Side-chain requirements of a nanobody directed at an SCP2 domain

The surface that this nanobody covers on its target, an SCP2 sterol-binding domain-containing protein from Bacteroidota, is largely helical and rich in methionine. A short strand and a loop run beside the helices, and polar and charged residues border the hydrophobic patch.

The target sequence is: MDLTTATQKVQEKLQAAAGSLDATVKFVLGSEGTVFLNGNTNEVSNEDQDAQCTVMMEMADFHSMMDGDLNPMSAFMGGQMKIEGDMSVAMKLSSIFG

The starting nanobody sequence is: QVQLQESGGGLVQAGGSLRLSCTTSGFVSSIYVLSWFRQAPGEEREFVGAIRVSDGYTDYADSVKGRFTISRDNAKNTFYLQMNSLKTEDTAVYYCAAAARDRTSPGTYSAYWGQGTQVTVSS

Backbone model:
Amino acid sequence: MDLTTATQKVQEKLQAAAGSLDATVKFVLGSEGTVFLNGNTNEVSNEDQDAQCTVMMEMADFHSMMDGDLNPMSAFMGGQMKIEGDMSVAMKLSSIFG
Amino acid sequence: QVQLQESGGGLVQAGGSLRLSCTTSGFVSSIYVLSWFRQAPGEEREFVGAIRVSDGYTDYADSVKGRFTISRDNAKNTFYLQMNSLKTEDTAVYYCAAAARDRTSPGTYSAYWGQGTQVTVSS
């Protein structure tokens, strides 16, 4: 999965769950880049902006999460996902990406 | 560090109810999210639901929505999983877990697990 595909998948998931995320989240996907999402506006970009929750994971694990093979809270508890900022946002990610 | 201990598991017939408890101790003020997971034999550990400590916001896996409810008793440092309308597929070891602020890496979080309690739902 490349960054462009990852961004498109995030946009699709966010649109499908419109209104369920009232936060900004930044995914730092190893060396592949950044996916920034604004749940208040349902917008996604690749700009590196400050977010309420920063999620760090490898692209392979992110791909598994996007495919529904890895729940976000499971990824955090298993060490595939590291979180900085507002941890409670990870709960909402489960409803969007799980 | 945070410690968690589950209790209340057992055998129950399908359609029945059961309430699990999780008692937290240690640096409980560092806990931001409390959650329940479950694991059936031969399966991966599955997210069940979680509660945000600051405001009580809850989220649940689709498979349990409307049947399971998480609640807290702050005076007892205990949170609960109320399981209603139980099905045989709910049979699993249930774990409580906490996400707490990591004191050695500011701005990050550590995961803590309980030891698990068995829930068996018979037909």

Residues are numbered sequentially along each chain, without an antibody numbering scheme. All structures, and every gain, loss or lack of effect described here, are computed and have not been measured.

In the starting model, binder framework residues F37, F47 and W113 together cover target N71, M73, S74 and M77. CDR3 lies over target F76, M77 and the stretch from I83 to M87, while CDR1 and CDR2 meet the helix bearing target S88, M91 and K92. Each variant is made from the best design so far and compared with it, and its substitutions are carried forward only if it improves on that design.

The first variant, G107K, alters a CDR3 glycine that only grazes target I83, E84 and G85. The predicted effect is neutral. K107 forms a main-chain hydrogen bond with the backbone of target G85, an interaction that makes no use of the lysine side chain.

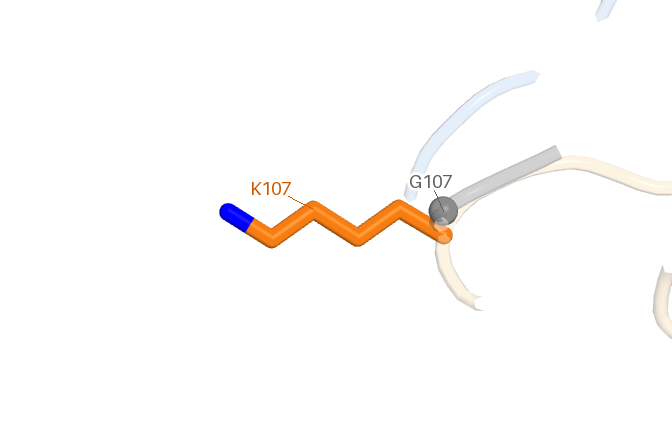
The G107K site, with no target residue near enough to draw; close-ups show the old side chain in gray, the new one in orange and target residues in blue. Each close-up shows one of several predicted models, with close polar atoms joined by dashes; the text goes by what most predictions agree on, which may be fewer bonds.

S105K+G107K pairs the same substitution with a lysine in place of CDR3 residue S105, which has no stable contact with the target. The calculation is again indifferent. The backbone bond to target G85 reappears, while K105 finds no partner for its charge.

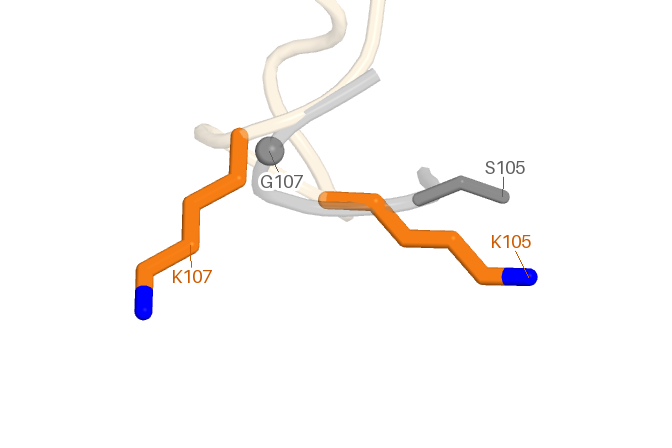
The S105K+G107K sites, with no target residue near enough to draw.

Y109F removes the hydroxyl from a CDR3 tyrosine that lies against target F76, I83, G85 and M87 and hydrogen-bonds to the G85 backbone. The variant is neither favored nor disfavored. F109 keeps that packing, adds target E84 and makes a backbone bond with target I83, which suggests that the ring matters more than the hydroxyl.

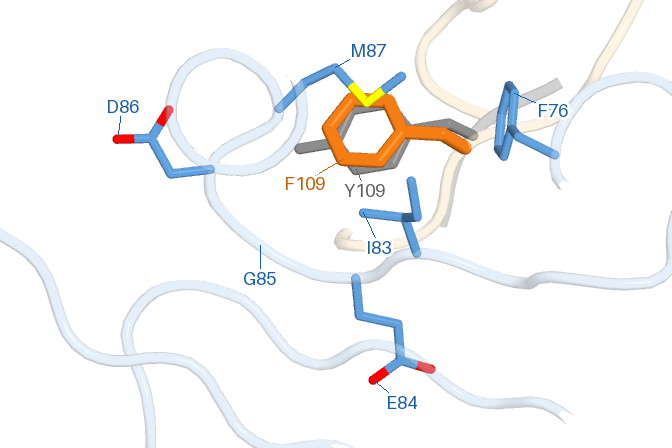
Y109F among target F76, I83, E84, G85, D86 and M87.

In CDR2, Y57A truncates a tyrosine resting on target M91 and K92. The prediction is essentially unchanged. Alanine makes no lasting contact, so the tyrosine's packing appears to contribute little in this design.

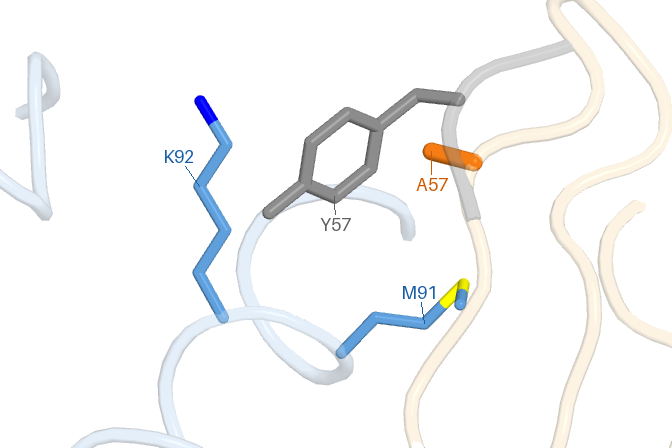
Y57A beside target M91 and K92.

Y109L+A111M replaces both the tyrosine lying against target F76, I83, G85 and M87 and a CDR3 alanine that touches target F76 and M77. The predicted effect is negative. The variant cannot be placed reliably on the target, so its contacts are unknown. Loss of the flat ring, crowding by methionine, or both could be responsible.

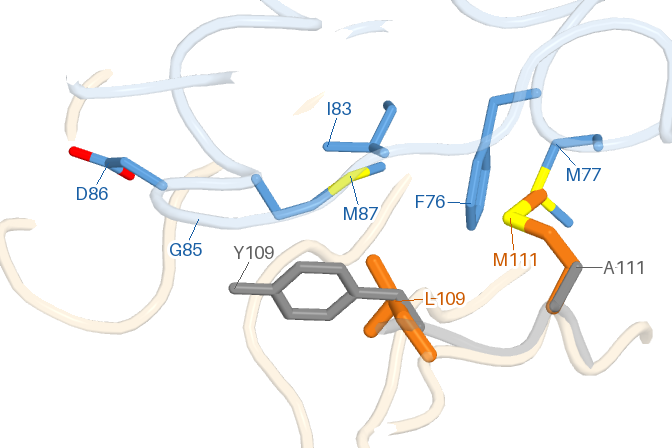
Y109L+A111M laid onto the earlier design's pose, near target F76, M77, I83, G85 and M87.

T108K changes a CDR3 threonine that sits against target E84. The calculation registers no appreciable difference. Lysine retains the contact and adds a salt bridge to the glutamate, but a surface ion pair may barely repay the cost of shedding water and ordering a flexible side chain.

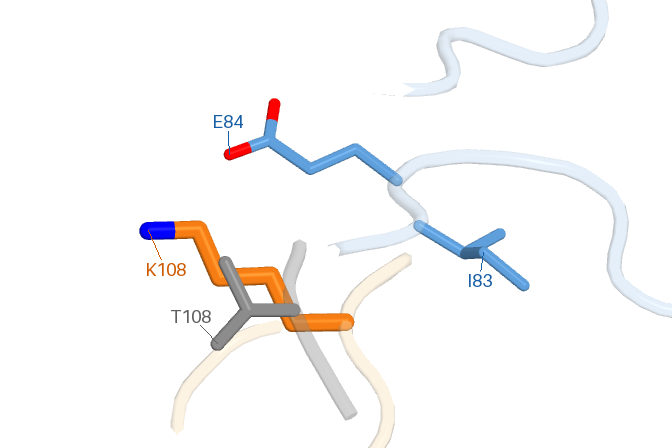
T108K beside target I83 and E84.

V33W+A50M enlarges two small residues, in CDR1 and CDR2 respectively, that both contact target M91. The net predicted effect is neutral. W33 spreads across target M73, F76, M77, M87 and M91, and M50 meets target M73. Meanwhile binder F47 loses target N71 and binder Y57 loses target M91, so the new packing may simply be traded for old.

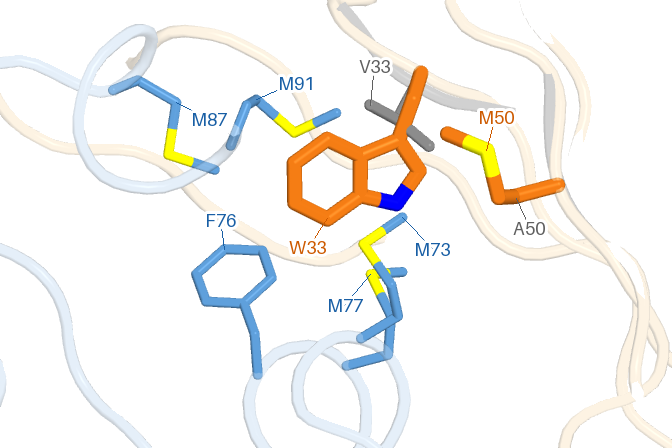
V33W+A50M with target M73, F76, M77, M87 and M91, the old binder laid onto the new pose.

A98Y+Y112H alters two CDR3 residues, each in marginal contact with target M77. This variant comes out level with the best design so far. Y98 remains marginal and H112 has no persistent contact. Small adjustments elsewhere may cancel: binder S35, F47 and Y109 gain contacts with target M77, S74 and I83 respectively, while binder Y57 leaves target M91.

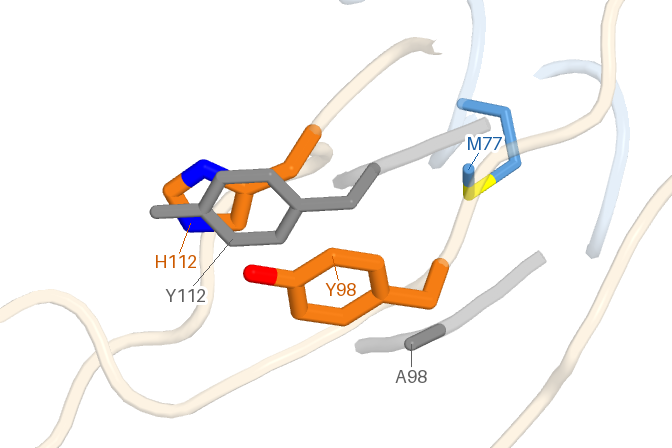
A98Y+Y112H near target M77.

Y32T puts a small, branched residue in place of a CDR1 tyrosine that has no stable hold on the target. The substitution is favored by the calculation and is carried forward. T32 brushes target M87, and binder R52 gains a hydrogen bond to the backbone of target S88. Removing an unengaged ring may let the loops settle more closely, although these modest contact changes explain the gain only in part.

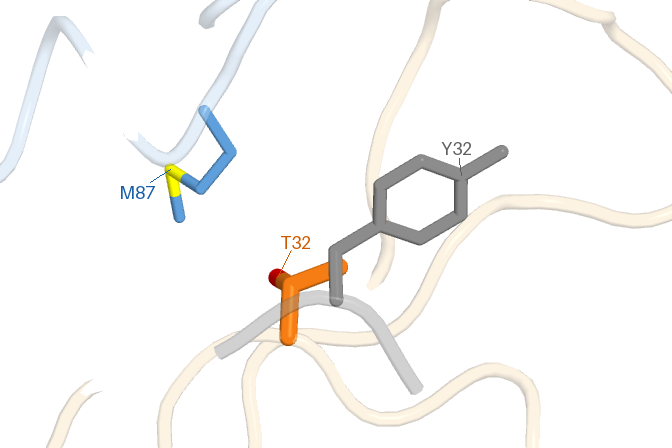
Y32T beside target M87.

On this new background, A111G removes a CDR3 methyl group that rests against target M77. The predicted effect is positive, and the variant becomes the best design so far. Glycine only skims target F76 and M77, so added contact at this position is not the explanation. The absence of a side chain may leave more room for those residues or allow a more comfortable backbone conformation.

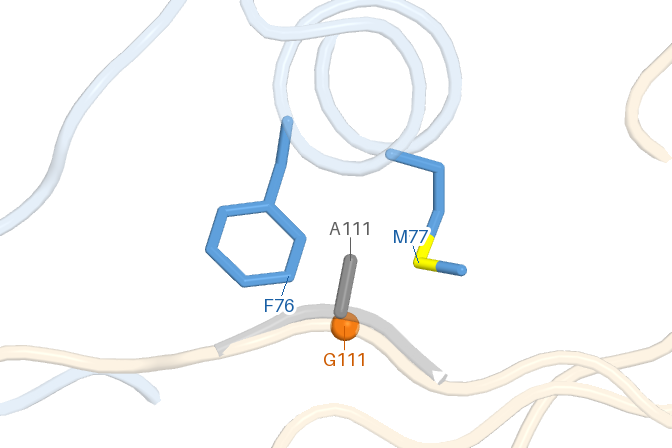
A111G beside target F76 and M77.

V53A, made in the design carrying Y32T+A111G, shortens a CDR2 residue that does not engage the target. It leaves the prediction where it was. Alanine is equally uninvolved, as expected for a position outside the interface.

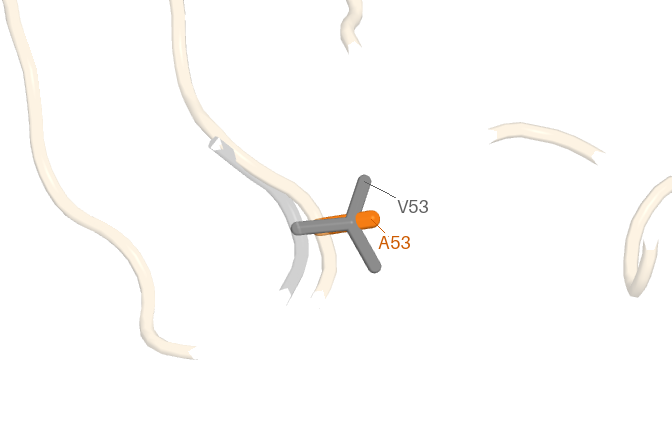
The V53A site, with no target residue near enough to draw.

R52S+G107R removes an arginine from CDR2 and introduces one in CDR3. Binder R52 lies on target S88 and M91 and bonds to the S88 backbone, with its charge close to target K92; binder G107 by now shares a backbone hydrogen bond with target G85. The pair is strongly favored by the calculation, and both substitutions are kept. S52 touches target S88 and M91 only lightly, R107 preserves the backbone bond, and binder D55 gains a salt bridge with target K92. A plausible reading is that repulsion near this lysine has given way to attraction. The earlier neutrality of G107K is consistent with that view, but neither member of the pair is tested alone, so the gain belongs to them jointly.

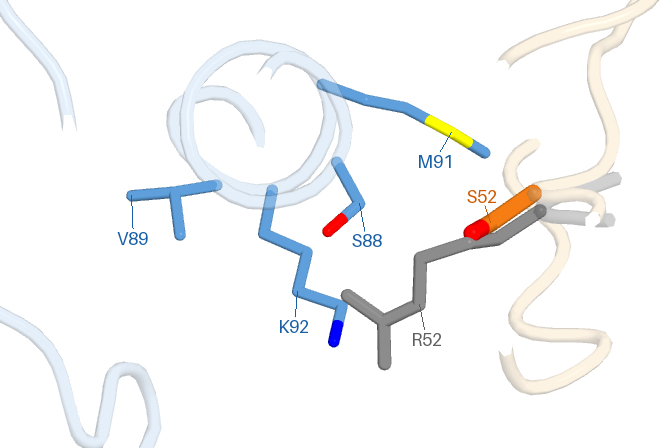
R52S with target S88, V89, M91 and K92.

S52F then places an aromatic ring where the serine lightly touches target S88 and M91. Here the predicted effect is negative, and serine stays. F52 packs against both residues, but binder V33, A50 and Y57 all lose their contact with target M91. The ring seems to displace the group of side chains that enclosed this methionine, and a new contact between binder S35 and target M73 does not compensate.

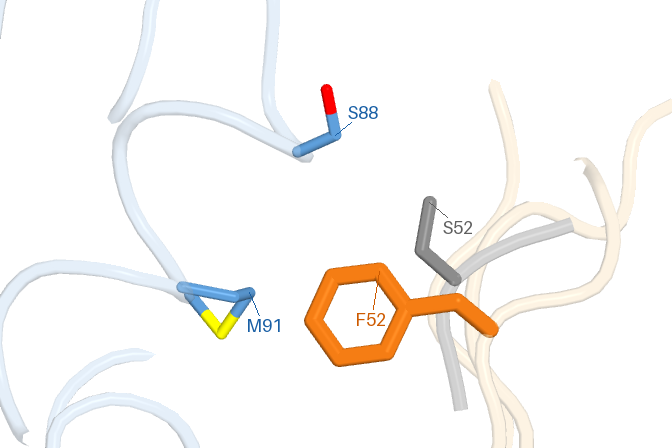
S52F beside target S88 and M91.

T58V exchanges a hydroxyl for a methyl group on a CDR2 residue at the fringe of target M91. The calculation shows no preference. Valine is just as peripheral, so its extra hydrophobicity probably goes unused.

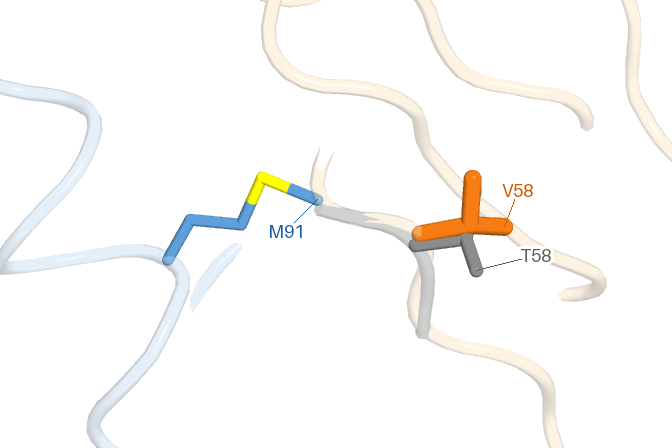
T58V near target M91.

A50I+A99F enlarges two alanines, the first in CDR2 against target M91 and the second in CDR3 against target F76 and M87. The combination is strongly disfavored. Both new residues reach further, I50 to target M73 and F99 to target M73 and M77. However, binder V33 loses target M73, binder D55 loses its salt bridge to target K92, and binder D59 loses a hydrogen bond it had formed with target S94. Bulk at the center may prop the surfaces apart at their polar edge, though the share of each substitution is unknown.

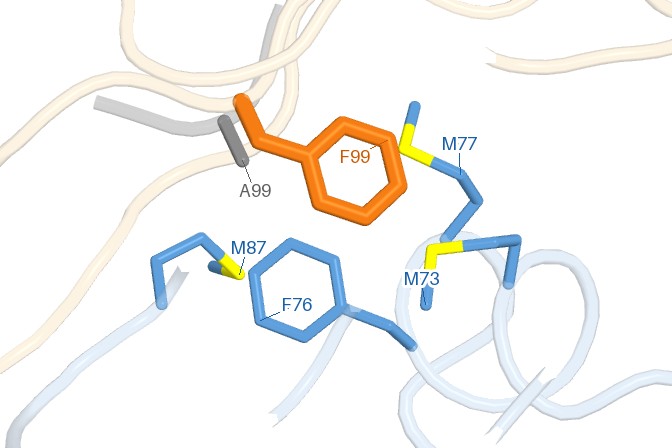
A99F among target M73, F76, M77 and M87.

S110V changes a CDR3 serine in glancing contact with target F76. The predicted effect is negligible. Valine engages the ring no more than serine does, which suggests that this position is poorly placed to add packing.

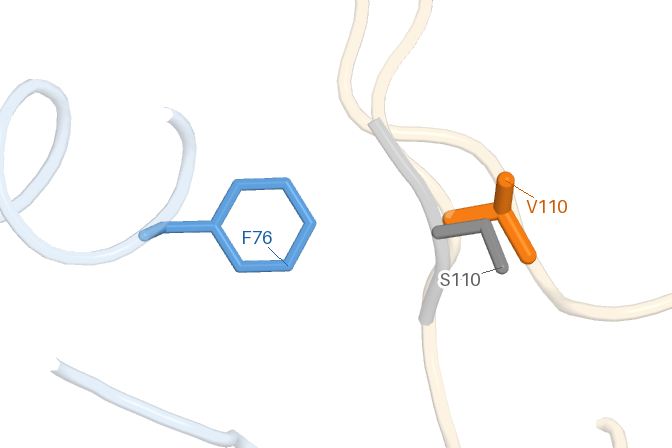
S110V near target F76.

G111V introduces a branched side chain where glycine skims target F76 and M77. The predicted effect is strongly negative, and glycine is retained. V111 presses on target M77 and binder S52 meets target M91, but binder V33, A50 and D59 lose their contacts with target M73, M91 and S94 respectively. Such distant losses suggest that the whole nanobody shifts. A shortage of space at position 111 would also fit the advantage of glycine over alanine and the poorer result of the variant containing A111M.

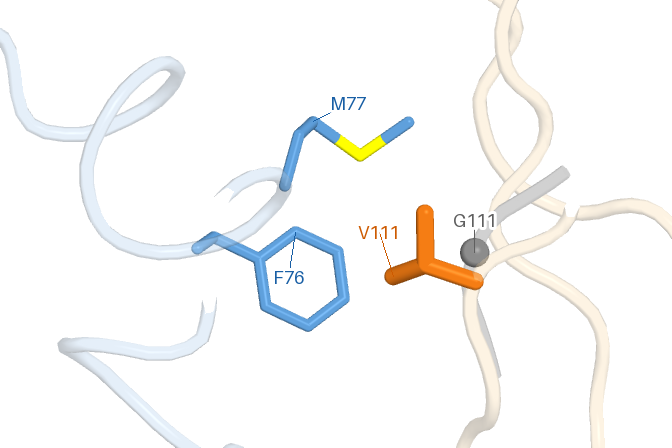
G111V beside target F76 and M77.

T32F restores an aromatic ring in CDR1, where the threonine now packs against target M87. It is disfavored by the calculation. F32 keeps that contact and adds target S88, so the contacts do not account for the decline. Since tyrosine and phenylalanine both fare worse than threonine, a large ring may be hard to accommodate in this loop.

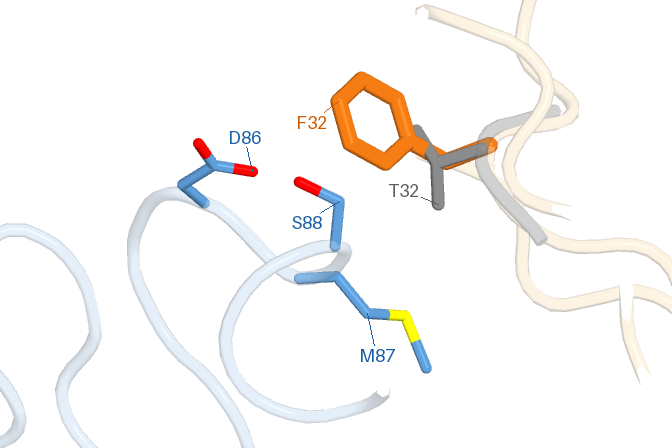
T32F with target D86, M87 and S88.

The best design overall carries Y32T+R52S+G107R+A111G. It is strongly favored over the starting nanobody, and its interface is predicted with confidence.

Its sequence is: QVQLQESGGGLVQAGGSLRLSCTTSGFVSSITVLSWFRQAPGEEREFVGAISVSDGYTDYADSVKGRFTISRDNAKNTFYLQMNSLKTEDTAVYYCAAAARDRTSPRTYSGYWGQGTQVTVSS

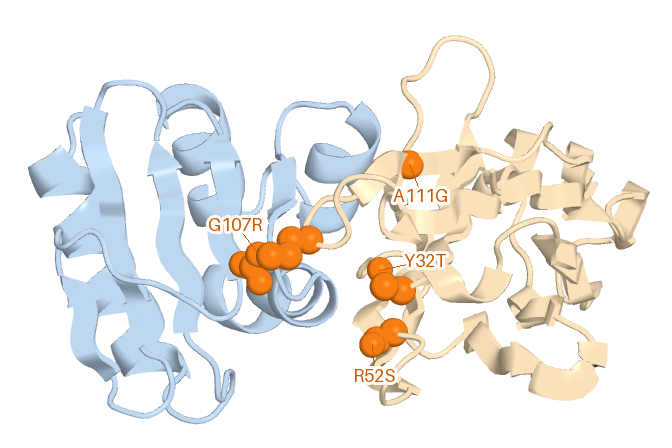
The whole final complex, with the target in pale blue, the binder in pale orange and the side chains that differ from the start as orange spheres.

Taken together, the predictions favor a binder that covers the target's methionine-rich patch while leaving room for its side chains. Framework aromatics F37, F47 and W113, with A97 of CDR3, cover the region around target M73 and M77. Binder T32, V33, A50 and A99 meet target M73, F76, M87 and M91. An aromatic ring at binder position 109, either tyrosine or phenylalanine, lies against target F76, I83 and M87, and the nearby CDR3 backbone bonds to target G85. At the polar edge, binder D55 pairs with target K92 and binder D59 with target S94.

The calculation prefers small residues at several binder positions: threonine at 32, glycine at 111, and serine at 52, the last introduced together with arginine at 107. It argues against aromatic rings at 32 or 52, added bulk at 111, enlarging 50 and 99 together, and probably a positive charge beside target K92. Lysines at 105, 107 or 108 and greater hydrophobicity at 58 or 110 bring no predicted benefit. Larger side chains are sometimes tolerated, as in V33W+A50M, but on this surface their new contacts tend to come at the expense of existing ones.